A binder for the DUF4065 domain-containing protein from Enterococcus must cover a surface on which aromatic and aliphatic side chains lie among acidic ones, across both helices and loops. The chemical problem is to bury the nonpolar groups while leaving nearby carboxylates with water or a polar partner.

Target sequence: MSKVMDVASFLLLSYKQIYGHDFGDSELKLQKLMYLVQRQHLALQNEPLFEESFKGWILGPVLPELRKCFQHNTIPNEIQGELTVEEKFIIESVIYEFGNMTARSLVDLTHEETSWKNSRQGLDENENGNVDISIDDIKFDAANIRVYDYNYDMYLDEFDEIPHERILT

The starting design is a helical minibinder of 74 residues: MSFMARLLKRLFAQFLEQMGDDEELVAIISGLVAEAKTDREAQEVGYLILEALKNPDEFKEKFERRRRRRRRRR

All binding outcomes here are computed from predicted structures, and nothing is measured. Each candidate is made from, and compared with, the best design so far, called the parent. Mutations are always in the binder.

The first candidate has tryptophan in place of Arg66, in helix 4, and predicted binding is essentially unchanged. The arginine forms a salt bridge with target Asp149 and lies against Tyr152 and Phe159. In a shifted pose, the tryptophan meets target Tyr152 and Met154 and hydrogen-bonds to the Tyr152 backbone. These contacts may offset the loss of salt bridges here and between binder Lys62 and target Asp160.

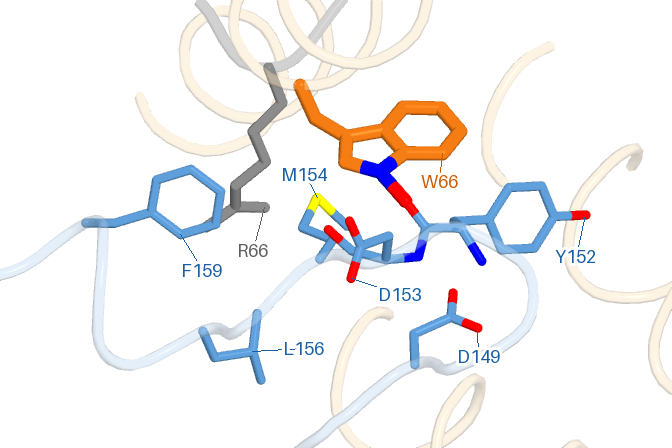
Tryptophan (orange) in place of Arg66 (gray), with target residues in blue, including Asp149, Tyr152, Met154 and Phe159. Here and below, any dashes link polar atoms that lie close in one sampled model; the text counts only contacts that most of the models share.

Threonine in place of Asp39, in helix 3, is computed to be strongly unfavorable. Both residues rest against target Tyr96, so the local contact does not explain the result. The binder moves, its Arg10 leaves target Glu92 for the like-charged Lys88, and its Lys54 and Lys62 lose polar contacts. The β-branched threonine may disturb the helix.

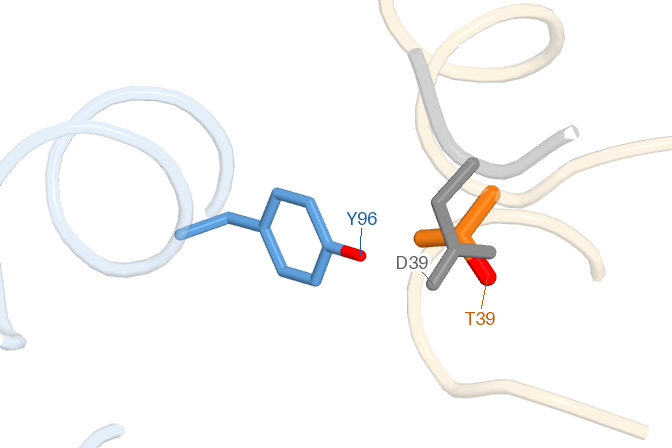
Threonine in place of Asp39, beside target Tyr96.

With asparagine in place of both Gln43 and Arg66, the predicted effect is neutral. In helix 3, Gln43 only grazes the target, whereas Asn43 hydrogen-bonds to target Ser93 and contacts Tyr96. Asn66 trades the salt bridge to target Asp149 for a hydrogen bond to the Tyr152 backbone. The pose changes and binder Arg40 and Lys62 also lose salt bridges, so gains and losses appear to cancel.

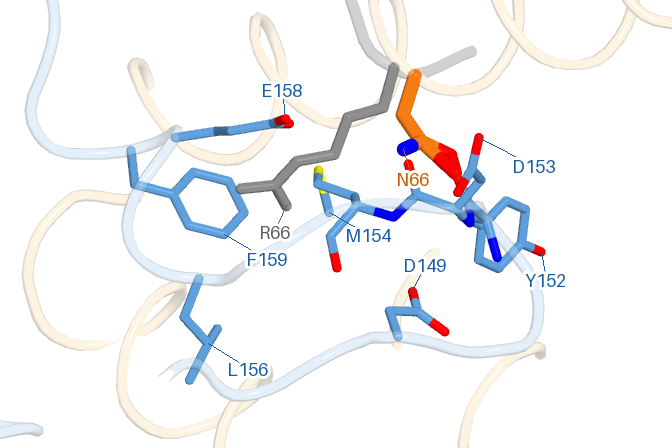
Asparagine in place of Arg66, near target Asp149, Tyr152, Met154 and Phe159.

Methionine in place of Leu11, together with lysine in place of Glu41, is predicted to impair binding. In helix 1, Met11 keeps the leucine's contacts with target Glu86 and Phe89 and adds Val85. In helix 3, the charge reversal takes residue 41 from target Tyr150 to Tyr155. The repositioned binder loses salt bridges to target Glu97 and Asp160 and a contact with Leu156, but neither mutation can be blamed alone.

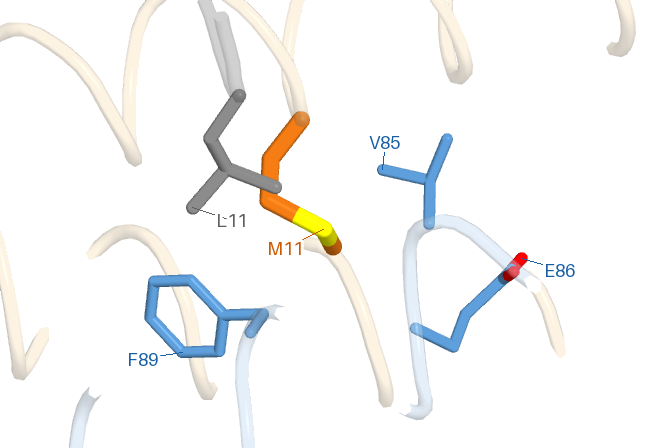
Methionine in place of Leu11, with target Val85, Glu86 and Phe89.

With phenylalanine in place of Tyr47, in helix 3, predicted binding is stronger. The ring stays against target Leu44, Phe89 and Ser93, giving up a hydrogen bond to Gln40 and a contact with Val147, while binder Gln43 gains a hydrogen bond to target Ser93. In such nonpolar surroundings, stripping water from the hydroxyl may cost more than its hydrogen bond returns. This candidate becomes the parent.

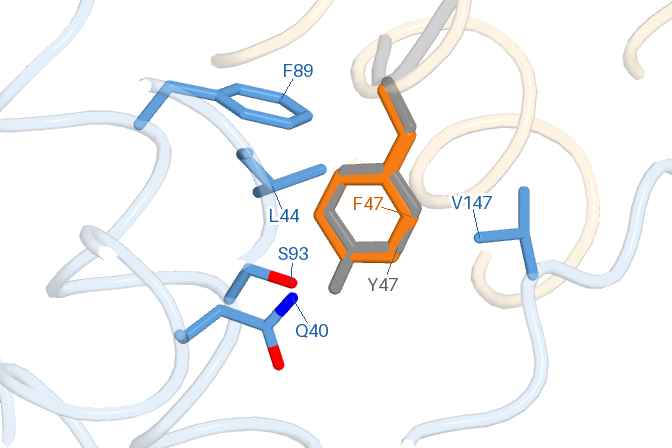
Phenylalanine in place of Tyr47, among target Gln40, Leu44, Phe89, Ser93 and Val147.

Arginine in place of Glu61, in helix 4, makes no appreciable difference to predicted binding. Although the pose moves, neither side chain engages the target consistently, which probably explains why the charge reversal is tolerated. The parent keeps Glu61.

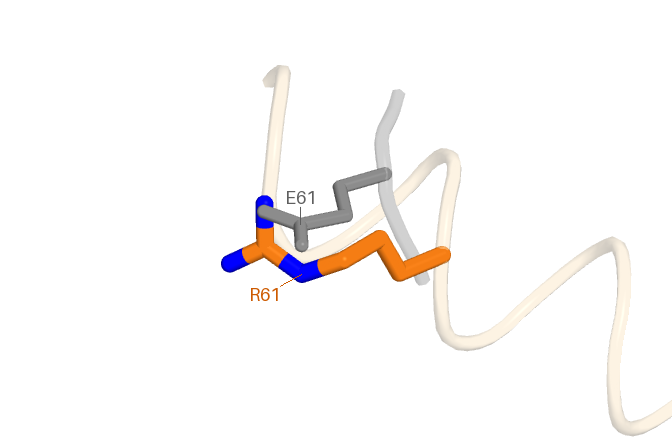
Arginine in place of Glu61, with no target residue near enough to show.

For asparagine in place of Phe3, in helix 1, the predicted effect is negative. The parent's ring spans target Ile18 and Glu92, whereas the small amide reaches only Ile18. The binder shifts, and further along the helix Arg10, Gln14 and Gln18 lose their contacts with target Glu92, Val85 and Glu86, respectively. A larger side chain at position 3 may help to seat the whole helix.

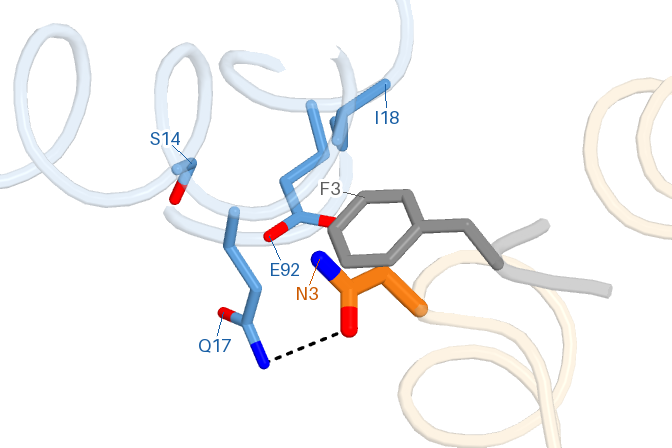
Asparagine in place of Phe3, near target Ser14, Gln17, Ile18 and Glu92.

The next candidate combines glutamate in place of Gln14 with leucine in place of Glu44, and is computed to be favorable. In helix 1, Glu14 retains the contact with target Val85 but brings a negative charge near Glu86. In helix 3, the old glutamate lies against target Tyr148 and Tyr150 and hydrogen-bonds to the Tyr150 backbone; the leucine, in an altered pose, meets Leu156 and Phe159. A nonpolar residue plausibly suits this hydrophobic stretch, although neither mutation is tested alone. Both pass into the new parent.

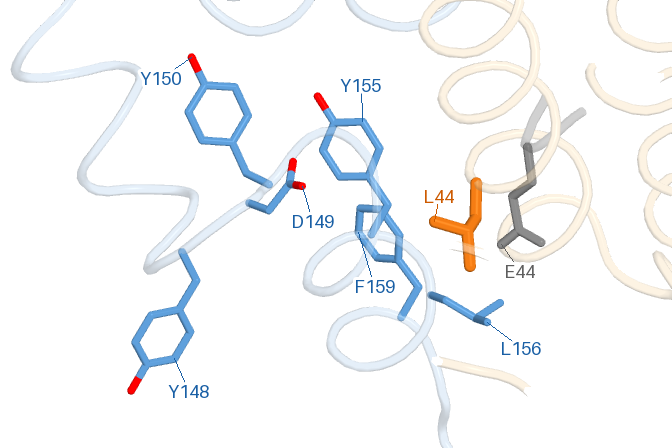
Leucine in place of Glu44, with target Tyr148, Tyr150, Leu156 and Phe159.

Tyrosine in place of Met4 and leucine in place of Arg40 together make predicted binding much weaker. In helix 1, Tyr4 preserves the methionine's contacts with target Phe89 and Tyr96 and adds a hydrogen bond to the Ser93 backbone. In helix 3, Arg40 merely brushes target Phe159, and Leu40 finds no lasting partner. The binder shifts and its Gln43 loses the hydrogen bond to target Ser93. Crowding by the tyrosine and loss of the arginine are both possible causes.

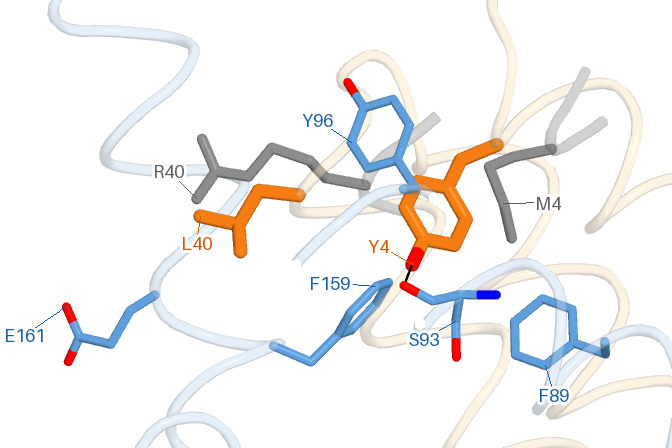
Tyrosine in place of Met4 and leucine in place of Arg40, with target Phe89, Ser93, Tyr96 and Phe159.

Tyrosine in place of Arg40, paired with alanine in place of Leu50, is predicted to impair binding severely. Tyr40 forms no persistent contact. Further along helix 3, Leu50 covers target Glu86 and Ile90, whereas alanine scarcely reaches the surface. As the pose changes, binder Leu11 and Gln18 also let go of target Glu86. Lost packing at position 50 is a reasonable explanation, but both candidates lacking Arg40 fare poorly, so the arginine may matter more than its contacts suggest.

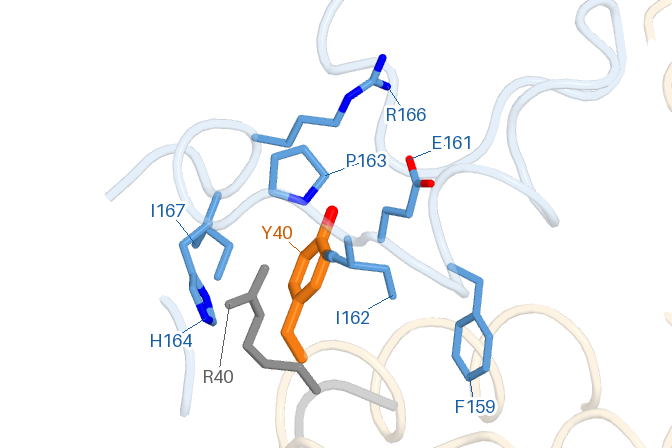
Tyrosine in place of Arg40, near target Phe159, Glu161 and Ile162.

Alanine in place of Glu14, with phenylalanine in place of Leu53, is computed to be unfavorable. Ala14 still touches target Val85 and removes the like-charge pairing with Glu86, while Phe53, in helix 3, contacts target Glu86 as the leucine does. Binder Gln18, however, loses its hydrogen bond to that carboxylate. This loss may outweigh any relief of repulsion, and either mutation could be responsible.

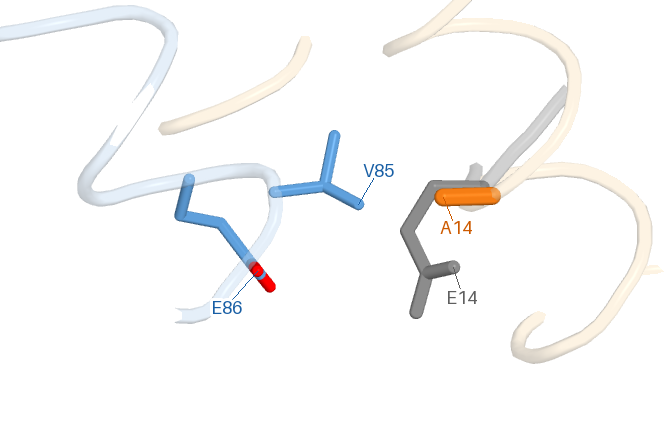
Alanine in place of Glu14, beside target Val85 and Glu86.

With isoleucine in place of Arg70, in helix 4, predicted binding stays about level. The arginine has no regular partner in this parent, while the isoleucine lies against target Asp153. A hydrocarbon probably gains little beside a carboxylate, and the mutation is not kept.

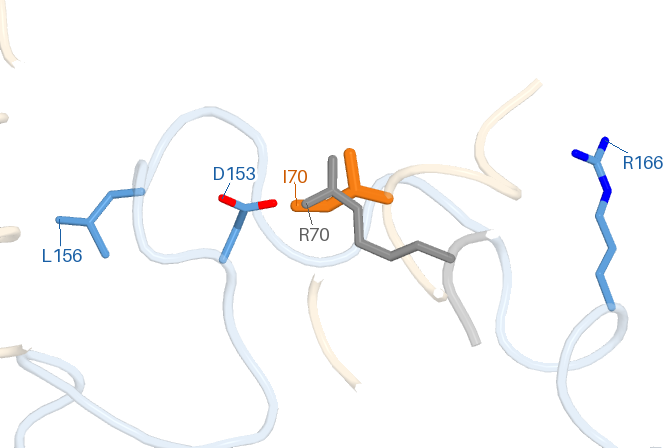
Isoleucine in place of Arg70, with target Asp153, Leu156 and Arg166.

Alanine in place of Leu7, in helix 1, is predicted to improve binding. The methyl group contacts target Phe89 and Glu92, as the leucine does, but the pose adjusts. Binder Phe3 now reaches target Ser14, binder Met4 reaches Ser93, and the backbone of binder Arg40 hydrogen-bonds to Tyr96, while binder Lys54 parts from target Gln45. The smaller residue may let its neighbors settle closer. This candidate is the new parent.

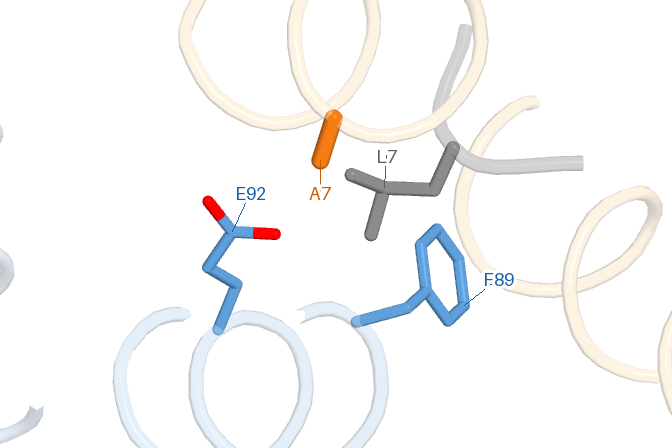
Alanine in place of Leu7, with target Phe89 and Glu92.

Lysine in place of Arg65, in helix 4, is computed to be neutral. The arginine makes no sustained contact and the lysine only skims target Phe159, as expected of a peripheral position. Binder Arg70 loses a hydrogen bond to the backbone of target Asn151 at no evident cost, and the parent stands.

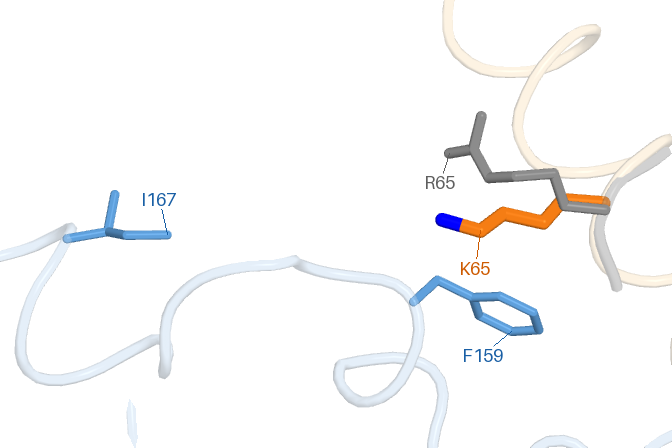
Lysine in place of Arg65, near target Phe159 and Ile167.

Histidine in place of Phe3 and methionine in place of Asp39 together have little predicted effect. His3 holds target Ile18 and Tyr96 but not Ser14 or Glu92, and Met39 contacts target Tyr96 as the aspartate does. Binder Arg66 loses its salt bridge. The imidazole may stand in for the phenyl ring, and a negative charge at position 39 seems dispensable in this setting. Neither mutation is retained.

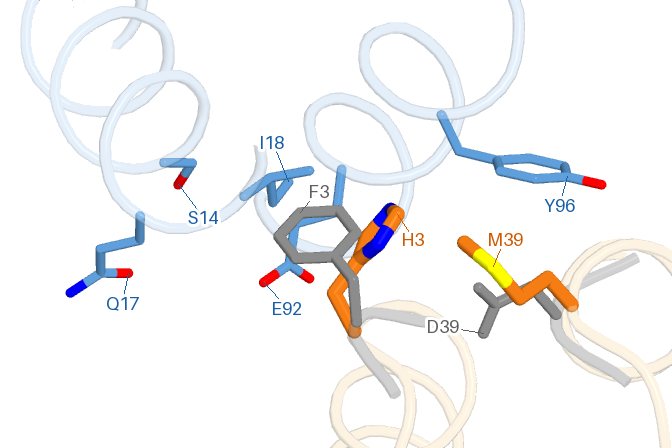
Histidine in place of Phe3 and methionine in place of Asp39, with target Ser14, Ile18, Glu92 and Tyr96.

With leucine in place of Phe3, predicted binding is comparable to the parent's. Leucine covers target Ile18, Glu92 and Tyr96, missing only Ser14, which suggests that bulk matters more here than aromaticity. The pose moves, and contacts with target Tyr148, Asp149 and Asn151 lapse without a net penalty. The parent keeps Phe3.

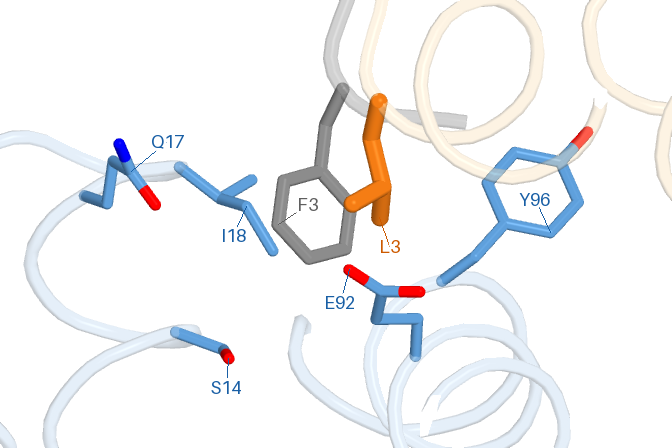
Leucine in place of Phe3, near target Ser14, Ile18, Glu92 and Tyr96.

The best design overall carries alanine in place of Leu7, glutamate in place of Gln14, leucine in place of Glu44 and phenylalanine in place of Tyr47. Its predicted binding is much stronger than that of the starting design, and its interface is modelled with confidence.

Final sequence: MSFMARALKRLFAEFLEQMGDDEELVAIISGLVAEAKTDREAQLVGFLILEALKNPDEFKEKFERRRRRRRRRR

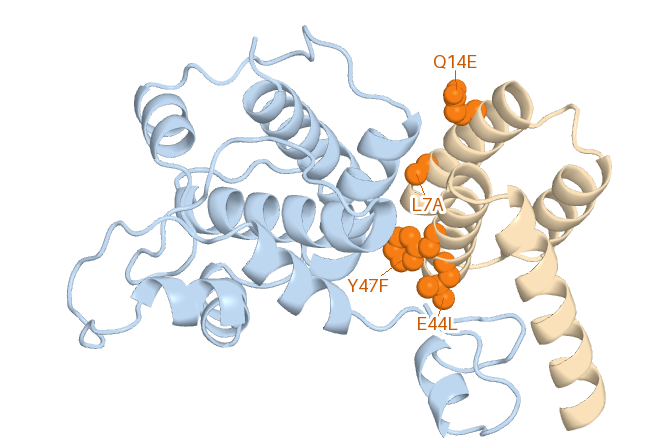
The final complex, with the target in pale blue, the binder in pale orange and the side chains that differ from the start as orange spheres.

The predictions favor a binder whose helices 1 and 3 enclose target Phe89 and its neighbors with nonpolar side chains of suitable size. Phenylalanine is preferred to tyrosine at binder position 47, and alanine to leucine at position 7, with Met4, Leu11 and Leu50 completing the patch. Position 3 appears to need enough bulk to cover target Ile18 and its surroundings, which phenylalanine, leucine or histidine can supply. Binder Leu44, favored only as tested alongside Glu14, ends up against target Tyr148 and Tyr150. Around this core, binder Arg10 pairs with target Glu92, binder Gln18 with Glu86, and binder Gln43 with Ser93 and Glu97. Helix 4 tolerates the mutations tried at positions 61, 65, 66 and 70 without benefiting from them.

The predictions disfavor asparagine at binder position 3 and threonine at position 39. Less certainly, because the mutations come in pairs, they argue against replacing Arg40, shortening Leu50, placing bulky rings at positions 4 or 53, and combining Met11 with Lys41. Across these candidates, computed binding seems to depend less on any added contact than on how well the two helices sit together on the target.